Substitutions in a minibinder against an HTH LysR-type protein

A proline, set in a loop just ahead of an alanine-rich helix, marks the binding site on the target, an HTH LysR-type domain-containing protein. The binder has 69 residues and three helices. All structures and binding outcomes described here are computational estimates, and none has been measured.

Target sequence: MRLDQLNFNHLFYFWRVAKLGHLTQAAQELHTSQSAVSTQIRQLEERLGEELFLREGRRLLLTDTGQLVLAYAENIFGLGQEMLGRLQGSASGVTRLRVGSVATLSRNYQENWIRPLLADPSVVLTLESGLLEGLISRLVQHQLDVVLANESVPSDSERPLHCQFLGSQSISLVGPASVWQSRSLRIPEDLEGMEVALPGPRHALRAQFEALCASAGVTPRLRAEVDDMAMLRLIARDSGWLTVLPEVVVQDELRTGILVKVGYSAGLQEHFYAITTRHRHRIEVLETLLERSSGRMGPS

Starting binder: SDRDYIKQVLSFYALFAPDNPNVDKYVLRYLRRAGLSDEEIREAAEEMVEYFDEDSKLYRLAKRLLKRI

Computed backbone of the complex, before any changes:
Amino acid sequence: MRLDQLNFNHLFYFWRVAKLGHLTQAAQELHTSQSAVSTQIRQLEERLGEELFLREGRRLLLTDTGQLVLAYAENIFGLGQEMLGRLQGSASGVTRLRVGSVATLSRNYQENWIRPLLADPSVVLTLESGLLEGLISRLVQHQLDVVLANESVPSDSERPLHCQFLGSQSISLVGPASVWQSRSLRIPEDLEGMEVALPGPRHALRAQFEALCASAGVTPRLRAEVDDMAMLRLIARDSGWLTVLPEVVVQDELRTGILVKVGYSAGLQEHFYAITTRHRHRIEVLETLLERSSGRMGPS
Amino acid sequence: SDRDYIKQVLSFYALFAPDNPNVDKYVLRYLRRAGLSDEEIREAAEEMVEYFDEDSKLYRLAKRLLKRI
């Protein structure tokens, strides 16, 4: 089938029904009858030669082909919405840039990255924070232009993402000043038998720390596993043990001197990434920031 | 998913400790302590062996894990 034989109105009706999951709600949104919506979808199925929905009870379920078509329809109509939004923005002489940031991202690094945007009067910045998966979903749906994260994400045919390394910030090994004020450790070489409190094993920082220790064949003595960063901070203050924490978690304690940094390792770092869609519309100010922010590749 | 988690852990150990002769023992101990079964670890390692080139550090670590479990 040639592209000019595809009816994009039929595809639009399918897209709305599939996203809403209810034929009646889609008909209401589209200001038409349920039977008209069903006819549009049936005509699409006939043209494609494939069924997109299965009938099962009171619900519409997508076929495997329906899932494939939905994924492409989301990109097609997401780009259409983006185009209309940019035409409205171009008429006003400004460029909109929609940035999502994971809530746990280091504040100082984030602020430094967006600072040129704040100084540019031709840019209207939308900055949202949230959980990584929610932000990635909005990015794929063309509701964001870029996601700032402290981890990379995989790309596949369902989510064609580009993940660019922006830089890194060291993760510090800290302890109470009463024990550690005049001491410094080589990380990981000096950690054998050292008493530590760490996040649980499912935390990426934990796996990174343990792999680093394995590089030198050292085994710290685990005294506590704590998934709550605020609780881990308090244990660091009160136990005399070492902890591995992003510096932002303990900034106040470091500033006041209640905790001190005990050691540094290039292998323990928070990595900063900009995540975009692979086929994104070019936004000049974003491209400039990404080029300016080109950092070192991760450890490799 | 548990599969992706195992792959991430293997990737850190292959990156940071590729030359440690006991790296397979360390990573296996870590994964077991994280609550993963030997079957789950085996399945992830088998997938990695199928996906990566024989000369990669990650392939070699996955192969060593499969021999140990």

In the starting model, binder Tyr5 and Tyr30 hydrogen-bond to the backbone of that proline, target Pro201. Binder Phe12, Tyr13, Phe16 and Ala17 lie along the target helix between Ala207 and Ser215. Each variant is built on the running best and compared with it.

The binder bearing R3Y is predicted to outperform the starting design by a wide margin. Neither arginine nor tyrosine at this position in the first helix keeps a steady contact with the target, and binder Tyr5 loses its packing against target Pro201. The contacts therefore do not explain the gain. R3Y is carried forward.

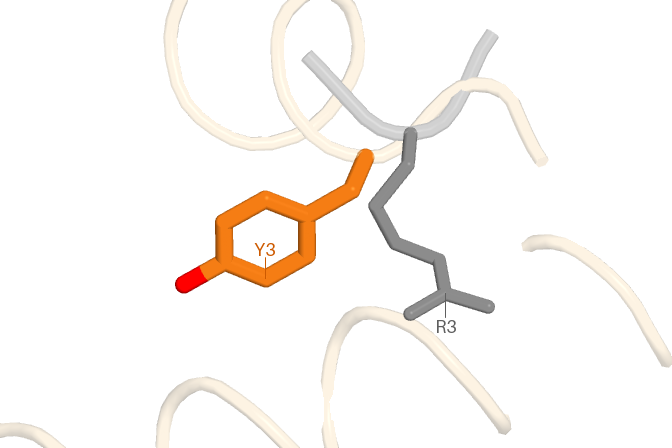
R3Y, with the old binder laid onto the new pose and no target residue near enough to draw; close-ups show old side chains in gray, new ones in orange and target residues in blue. The close-ups each come from a single predicted structure, whose polar contacts are dashed; a bond that most other predictions lack is treated as absent in the text.

F12Y+N20D+N22K probably impairs binding severely. The variant cannot be placed reliably on the target, so only the old contacts are informative. Binder Phe12 rests against target Ala207 and Gln208, Asn20 hydrogen-bonds to the backbone of target Ala214, and Asn22 has no lasting partner. A hydroxyl added at a largely nonpolar contact or the loss of an amide donor could each be costly, but this variant does not separate them.

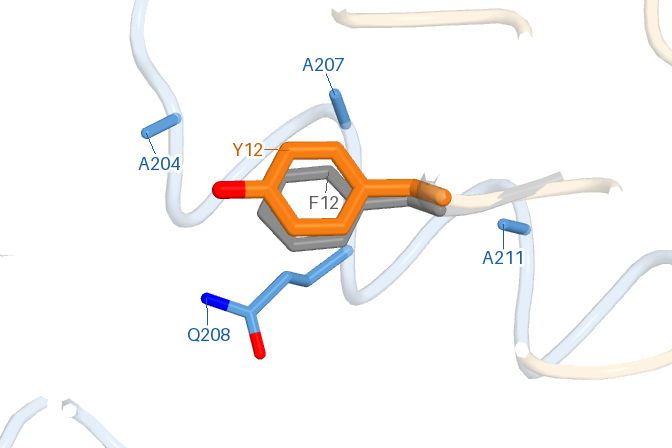
F12Y beside target Ala204, Ala207, Gln208 and Ala211.

According to the prediction, F16V+Y30D+R33F makes the binder much worse at holding the target. Again no dependable complex emerges. In the running best, binder Phe16 meets target Gln208, Ala211, Leu212 and Gly267. Binder Tyr30 lies against target Pro201, Arg206, Ala207 and Glu210, with hydrogen bonds to the Pro201 and Ala207 backbone, while binder Arg33 forms a salt bridge with Glu210. Removing both rings and the salt bridge plausibly strips away too much of the interface, although the share of each substitution is unknown.

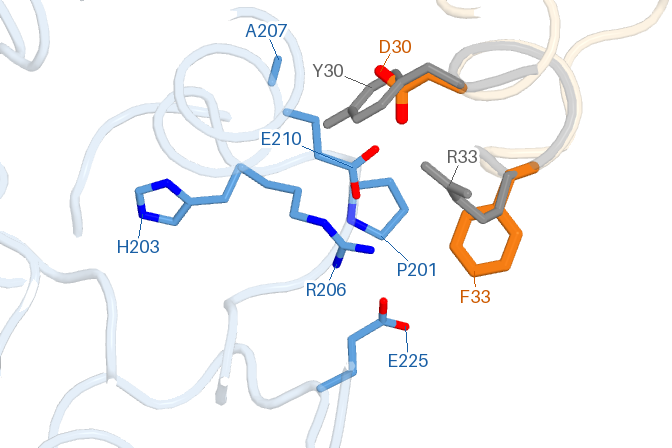
Y30D+R33F, with the variant laid onto the earlier pose, near target Pro201, Arg206, Ala207 and Glu210.

D2Q+D4Y+Q8N is likely, relative to the running best, beneficial for binding. Binder Asp4 sits close to the like charge of target Glu133, whereas the new tyrosine contacts Leu132, Glu133 and Val153 and hydrogen-bonds to Arg159. Gln2 trades a salt bridge with target Arg202 for a hydrogen bond. Asn8 settles against target Glu151, where the glutamine only grazed Asn150 and Ala204, and binder Tyr51 gains contact with target Pro154. Relief of repulsion and a broader footprint are reasonable explanations, but the credit belongs to the set. All three substitutions are carried forward.

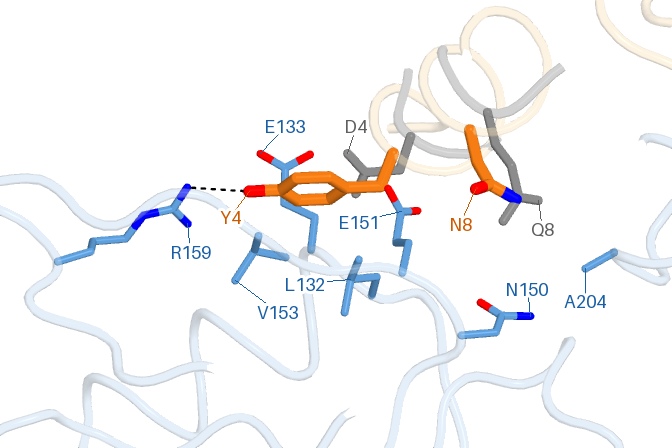
D4Y+Q8N among target Leu132, Glu133, Glu151, Val153 and Arg159.

From what the model says, A17F+Y30F+L36W likely diminishes binding sharply. The position of this variant on the target is uncertain. Phenylalanine at 30 keeps the ring but lacks the hydroxyl for hydrogen bonding to the target backbone. The other substitutions add bulk where binder Ala17 lies against target Ala214 and Ser215, and where Leu36 just brushes target Arg202. Lost bonding or crowding could be responsible.

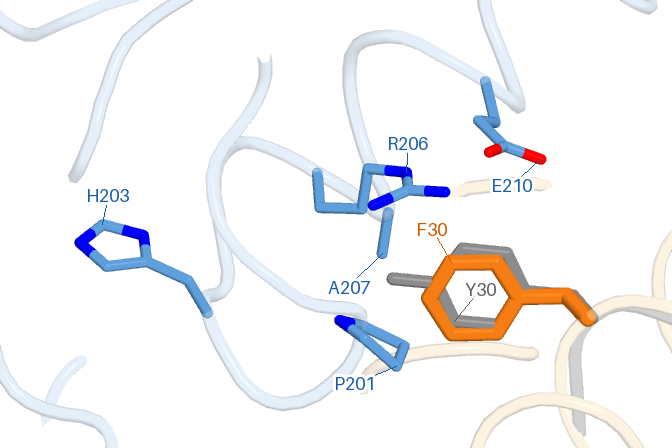
Y30F, with the variant laid onto the earlier pose, near target Pro201, Arg206, Ala207 and Glu210.

Judged against the running best, the N22R variant's predicted hold on the target is looser. Neither side chain at this loop position engages the target steadily, but its surroundings change. Binder Asn20 loses its hydrogen bond to target Ala214, Ala17 loses contact with the same residue, and Tyr13 parts from target Glu210. Binder Val23 now touches Ala214 instead. The substitution appears to act indirectly, by shifting how the loop sits on the target helix.

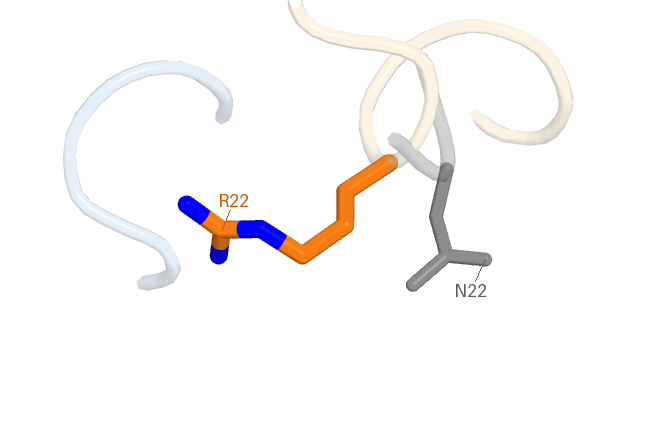
N22R, with no target residue near enough to draw.

The binder bearing Y30K is predicted to fall far short of the running best. Lysine keeps a hydrogen bond to the target Pro201 backbone, still touches Ala207 and adds a salt bridge with Glu210. It gives up the hydrogen bond to Ala207 and the ring's packing against Pro201, Arg206 and Glu210. Binder Tyr5 and Ala34 also lose their respective hydrogen bond and contact with Pro201. A flexible, charged chain seems a poor replacement for a ring that both covers this surface and bonds to it, in keeping with the earlier variants carrying aspartate or phenylalanine here.

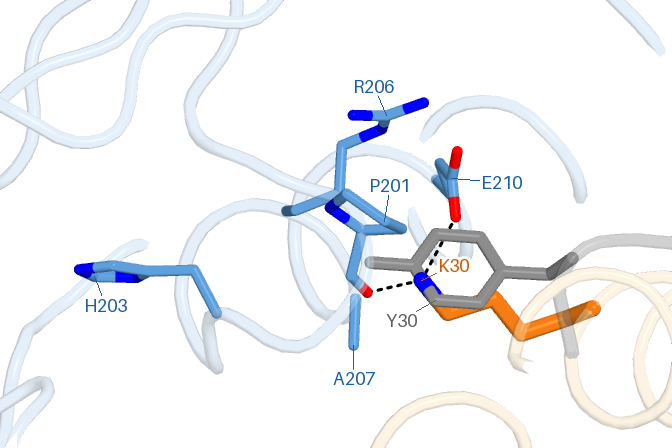
Y30K beside target Pro201, Arg206, Ala207 and Glu210.

Y51F probably makes no appreciable difference to binding. Tyrosine at this position in the binder's third helix touches target Pro154, while phenylalanine has no persistent contact. That interaction seems to contribute little in this design, and the running best retains Tyr51.

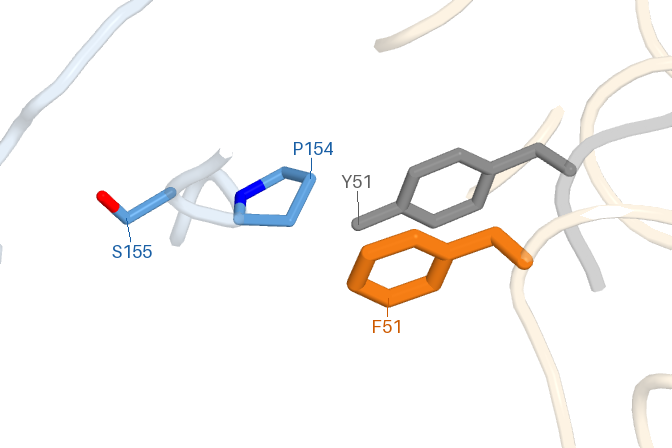
Y51F near target Pro154 and Ser155.

According to the prediction, S1H+F12H+L36W makes the binder far worse at holding the target. His1 only skims target Glu133, to which the serine was hydrogen-bonded. His12 stays against target Ala207 and Gln208 but lacks the phenylalanine's contact with Ala204. Trp36 now leans on target Arg202, and binder Gln2 loses its hydrogen bond to that arginine. A smaller, more polar ring may suit the alanines poorly, and tryptophan may displace Gln2, but neither effect is isolated.

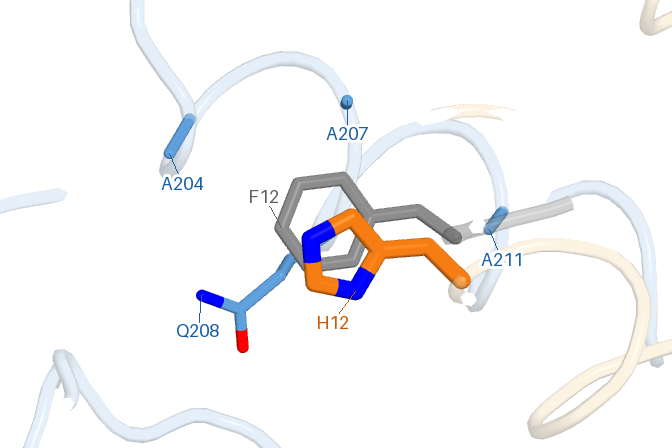
F12H beside target Ala204, Ala207, Gln208 and Ala211.

K7Y is likely to benefit binding relative to the running best. The lysine, in the binder's first helix, forms a salt bridge with target Glu151. Tyrosine instead lies against Val153 and Pro154, and binder Tyr5 regains its packing against target Pro201. Covering these nonpolar loop residues is apparently worth more than an ion pair that must compete with water. K7Y is carried forward.

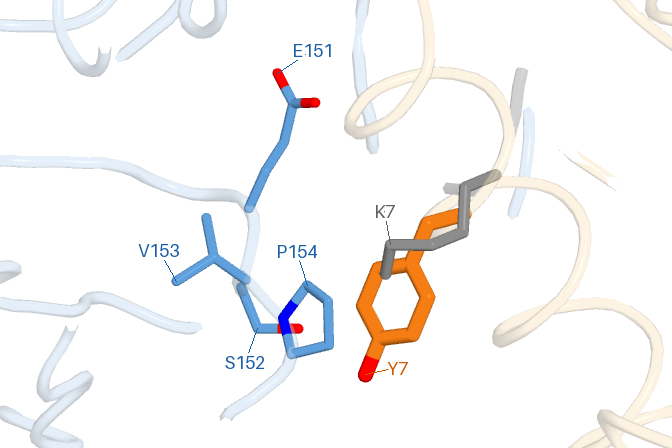
K7Y beside target Glu151, Ser152, Val153 and Pro154.

From what the model says, N20D likely diminishes binding greatly. Binder Asn20 hydrogen-bonds to the backbone of target Ala214, whereas aspartate makes only glancing contact. Elsewhere, binder Tyr4 reaches target Leu161 and the Tyr5 backbone bonds to target Glu133, but binder Glu47 approaches the like charge of target Asp156. The likeliest cause is that a carboxylate cannot donate a hydrogen bond and is unfavorable near the carbonyls at the end of a helix. This substitution could also account for much of the loss with F12Y+N20D+N22K.

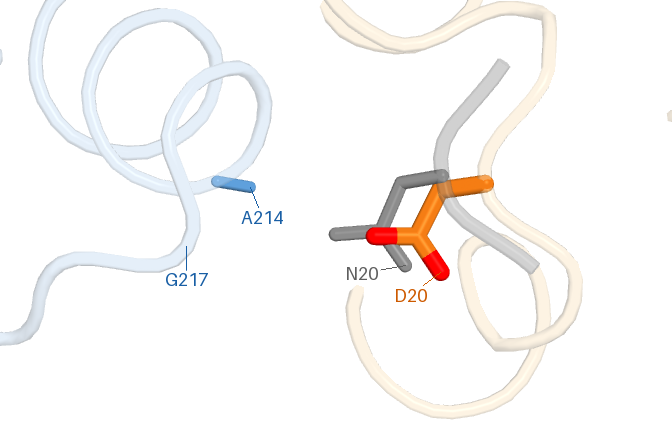
N20D near target Ala214 and Gly217.

Compared with the running best, the A17M variant's modelled hold on the target is looser. Methionine touches target Ala214 and Ser215 just as alanine does. However, binder Tyr13 loses contact with target Glu210 and Ala214, and Asn20 loses its backbone hydrogen bond. The longer side chain presumably props this part of the binder away from the target helix.

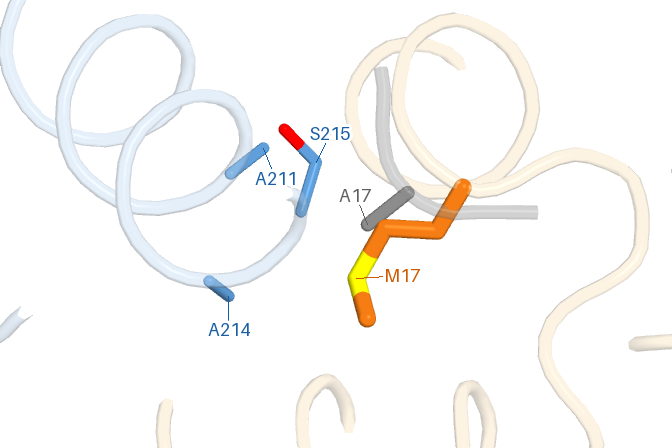
A17M beside target Ala211, Ala214 and Ser215.

The binder bearing Y7E+A17T+F52W is expected to underperform the running best by a large margin. Glu7 keeps contact with target Pro154 but not Val153, and Trp52 loses the phenylalanine's contact with Pro154. Thr17 remains against target Ala214 and Ser215, yet binder Tyr13 again leaves target Glu210. Binder Tyr3 also loses its contact with target Arg159, and Asn8 its hydrogen bond to the target Ser152 backbone. Both ends of the interface appear disturbed, and no single substitution can be blamed.

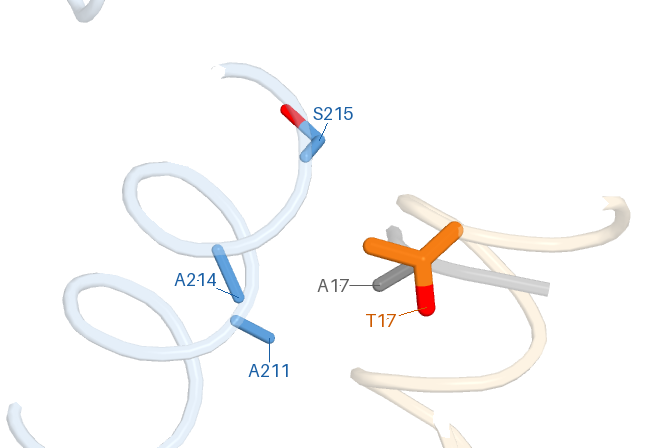
A17T beside target Ala211, Ala214 and Ser215.

F16M+A17I+Y51H probably impairs binding. Met16 preserves the contacts with target Ala211, Leu212 and Gly267 but not Gln208. His51 touches target Glu158 without the hydrogen bond that Tyr51 makes in the current running best, and binder Glu50 comes unfavorably near that glutamate. Ile17 still meets target Ala214 and Ser215, while binder Tyr13 loses target Glu210 and Ala214, and Tyr5 its packing against target Pro201. The change at Tyr13 echoes A17M and suggests crowding at position 17, although the other substitutions may contribute.

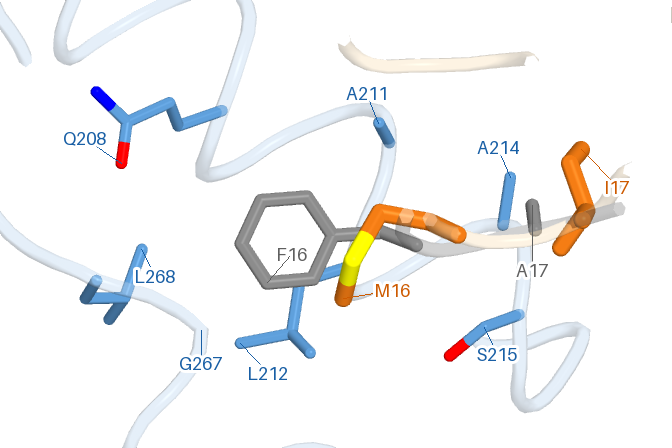
F16M+A17I among target Gln208, Ala211, Leu212, Ala214, Ser215 and Gly267.

The best design overall carries D2Q+R3Y+D4Y+K7Y+Q8N. Its interface is modelled with confidence, and it is predicted to bind far better than the starting design.

Final binder: SQYYYIYNVLSFYALFAPDNPNVDKYVLRYLRRAGLSDEEIREAAEEMVEYFDEDSKLYRLAKRLLKRI

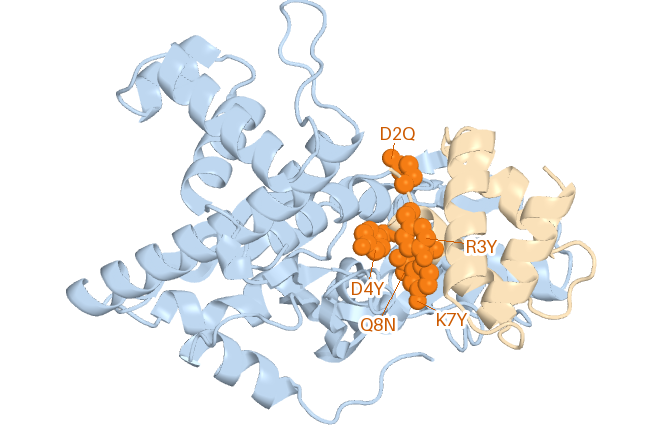
The final complex, with the target in pale blue, the binder in pale orange and the side chains that differ from the start as orange spheres.

The predictions favor a binder that covers two neighboring surfaces of this target. Along Pro201 and the following helix, they favor tyrosine at binder position 30 for both packing and backbone hydrogen bonds, a small alanine at 17, and an amide at 20 to bond with the target Ala214 backbone. Tyr5, Phe12, Tyr13 and Phe16 supply the remaining aromatic packing, though none was substituted alone. On the surface formed by target Leu132, Glu133, Val153, Pro154 and Arg159, the predictions favor tyrosines at binder positions 3, 4 and 7, all of which contact it in the final model. Tyr4 is supported only together with Gln2 and Asn8. The predictions argue against acid at 20, larger side chains at 17, arginine at 22 and lysine at 30, and at both 7 and 30 they prefer a well-seated tyrosine ring to a lysine salt bridge.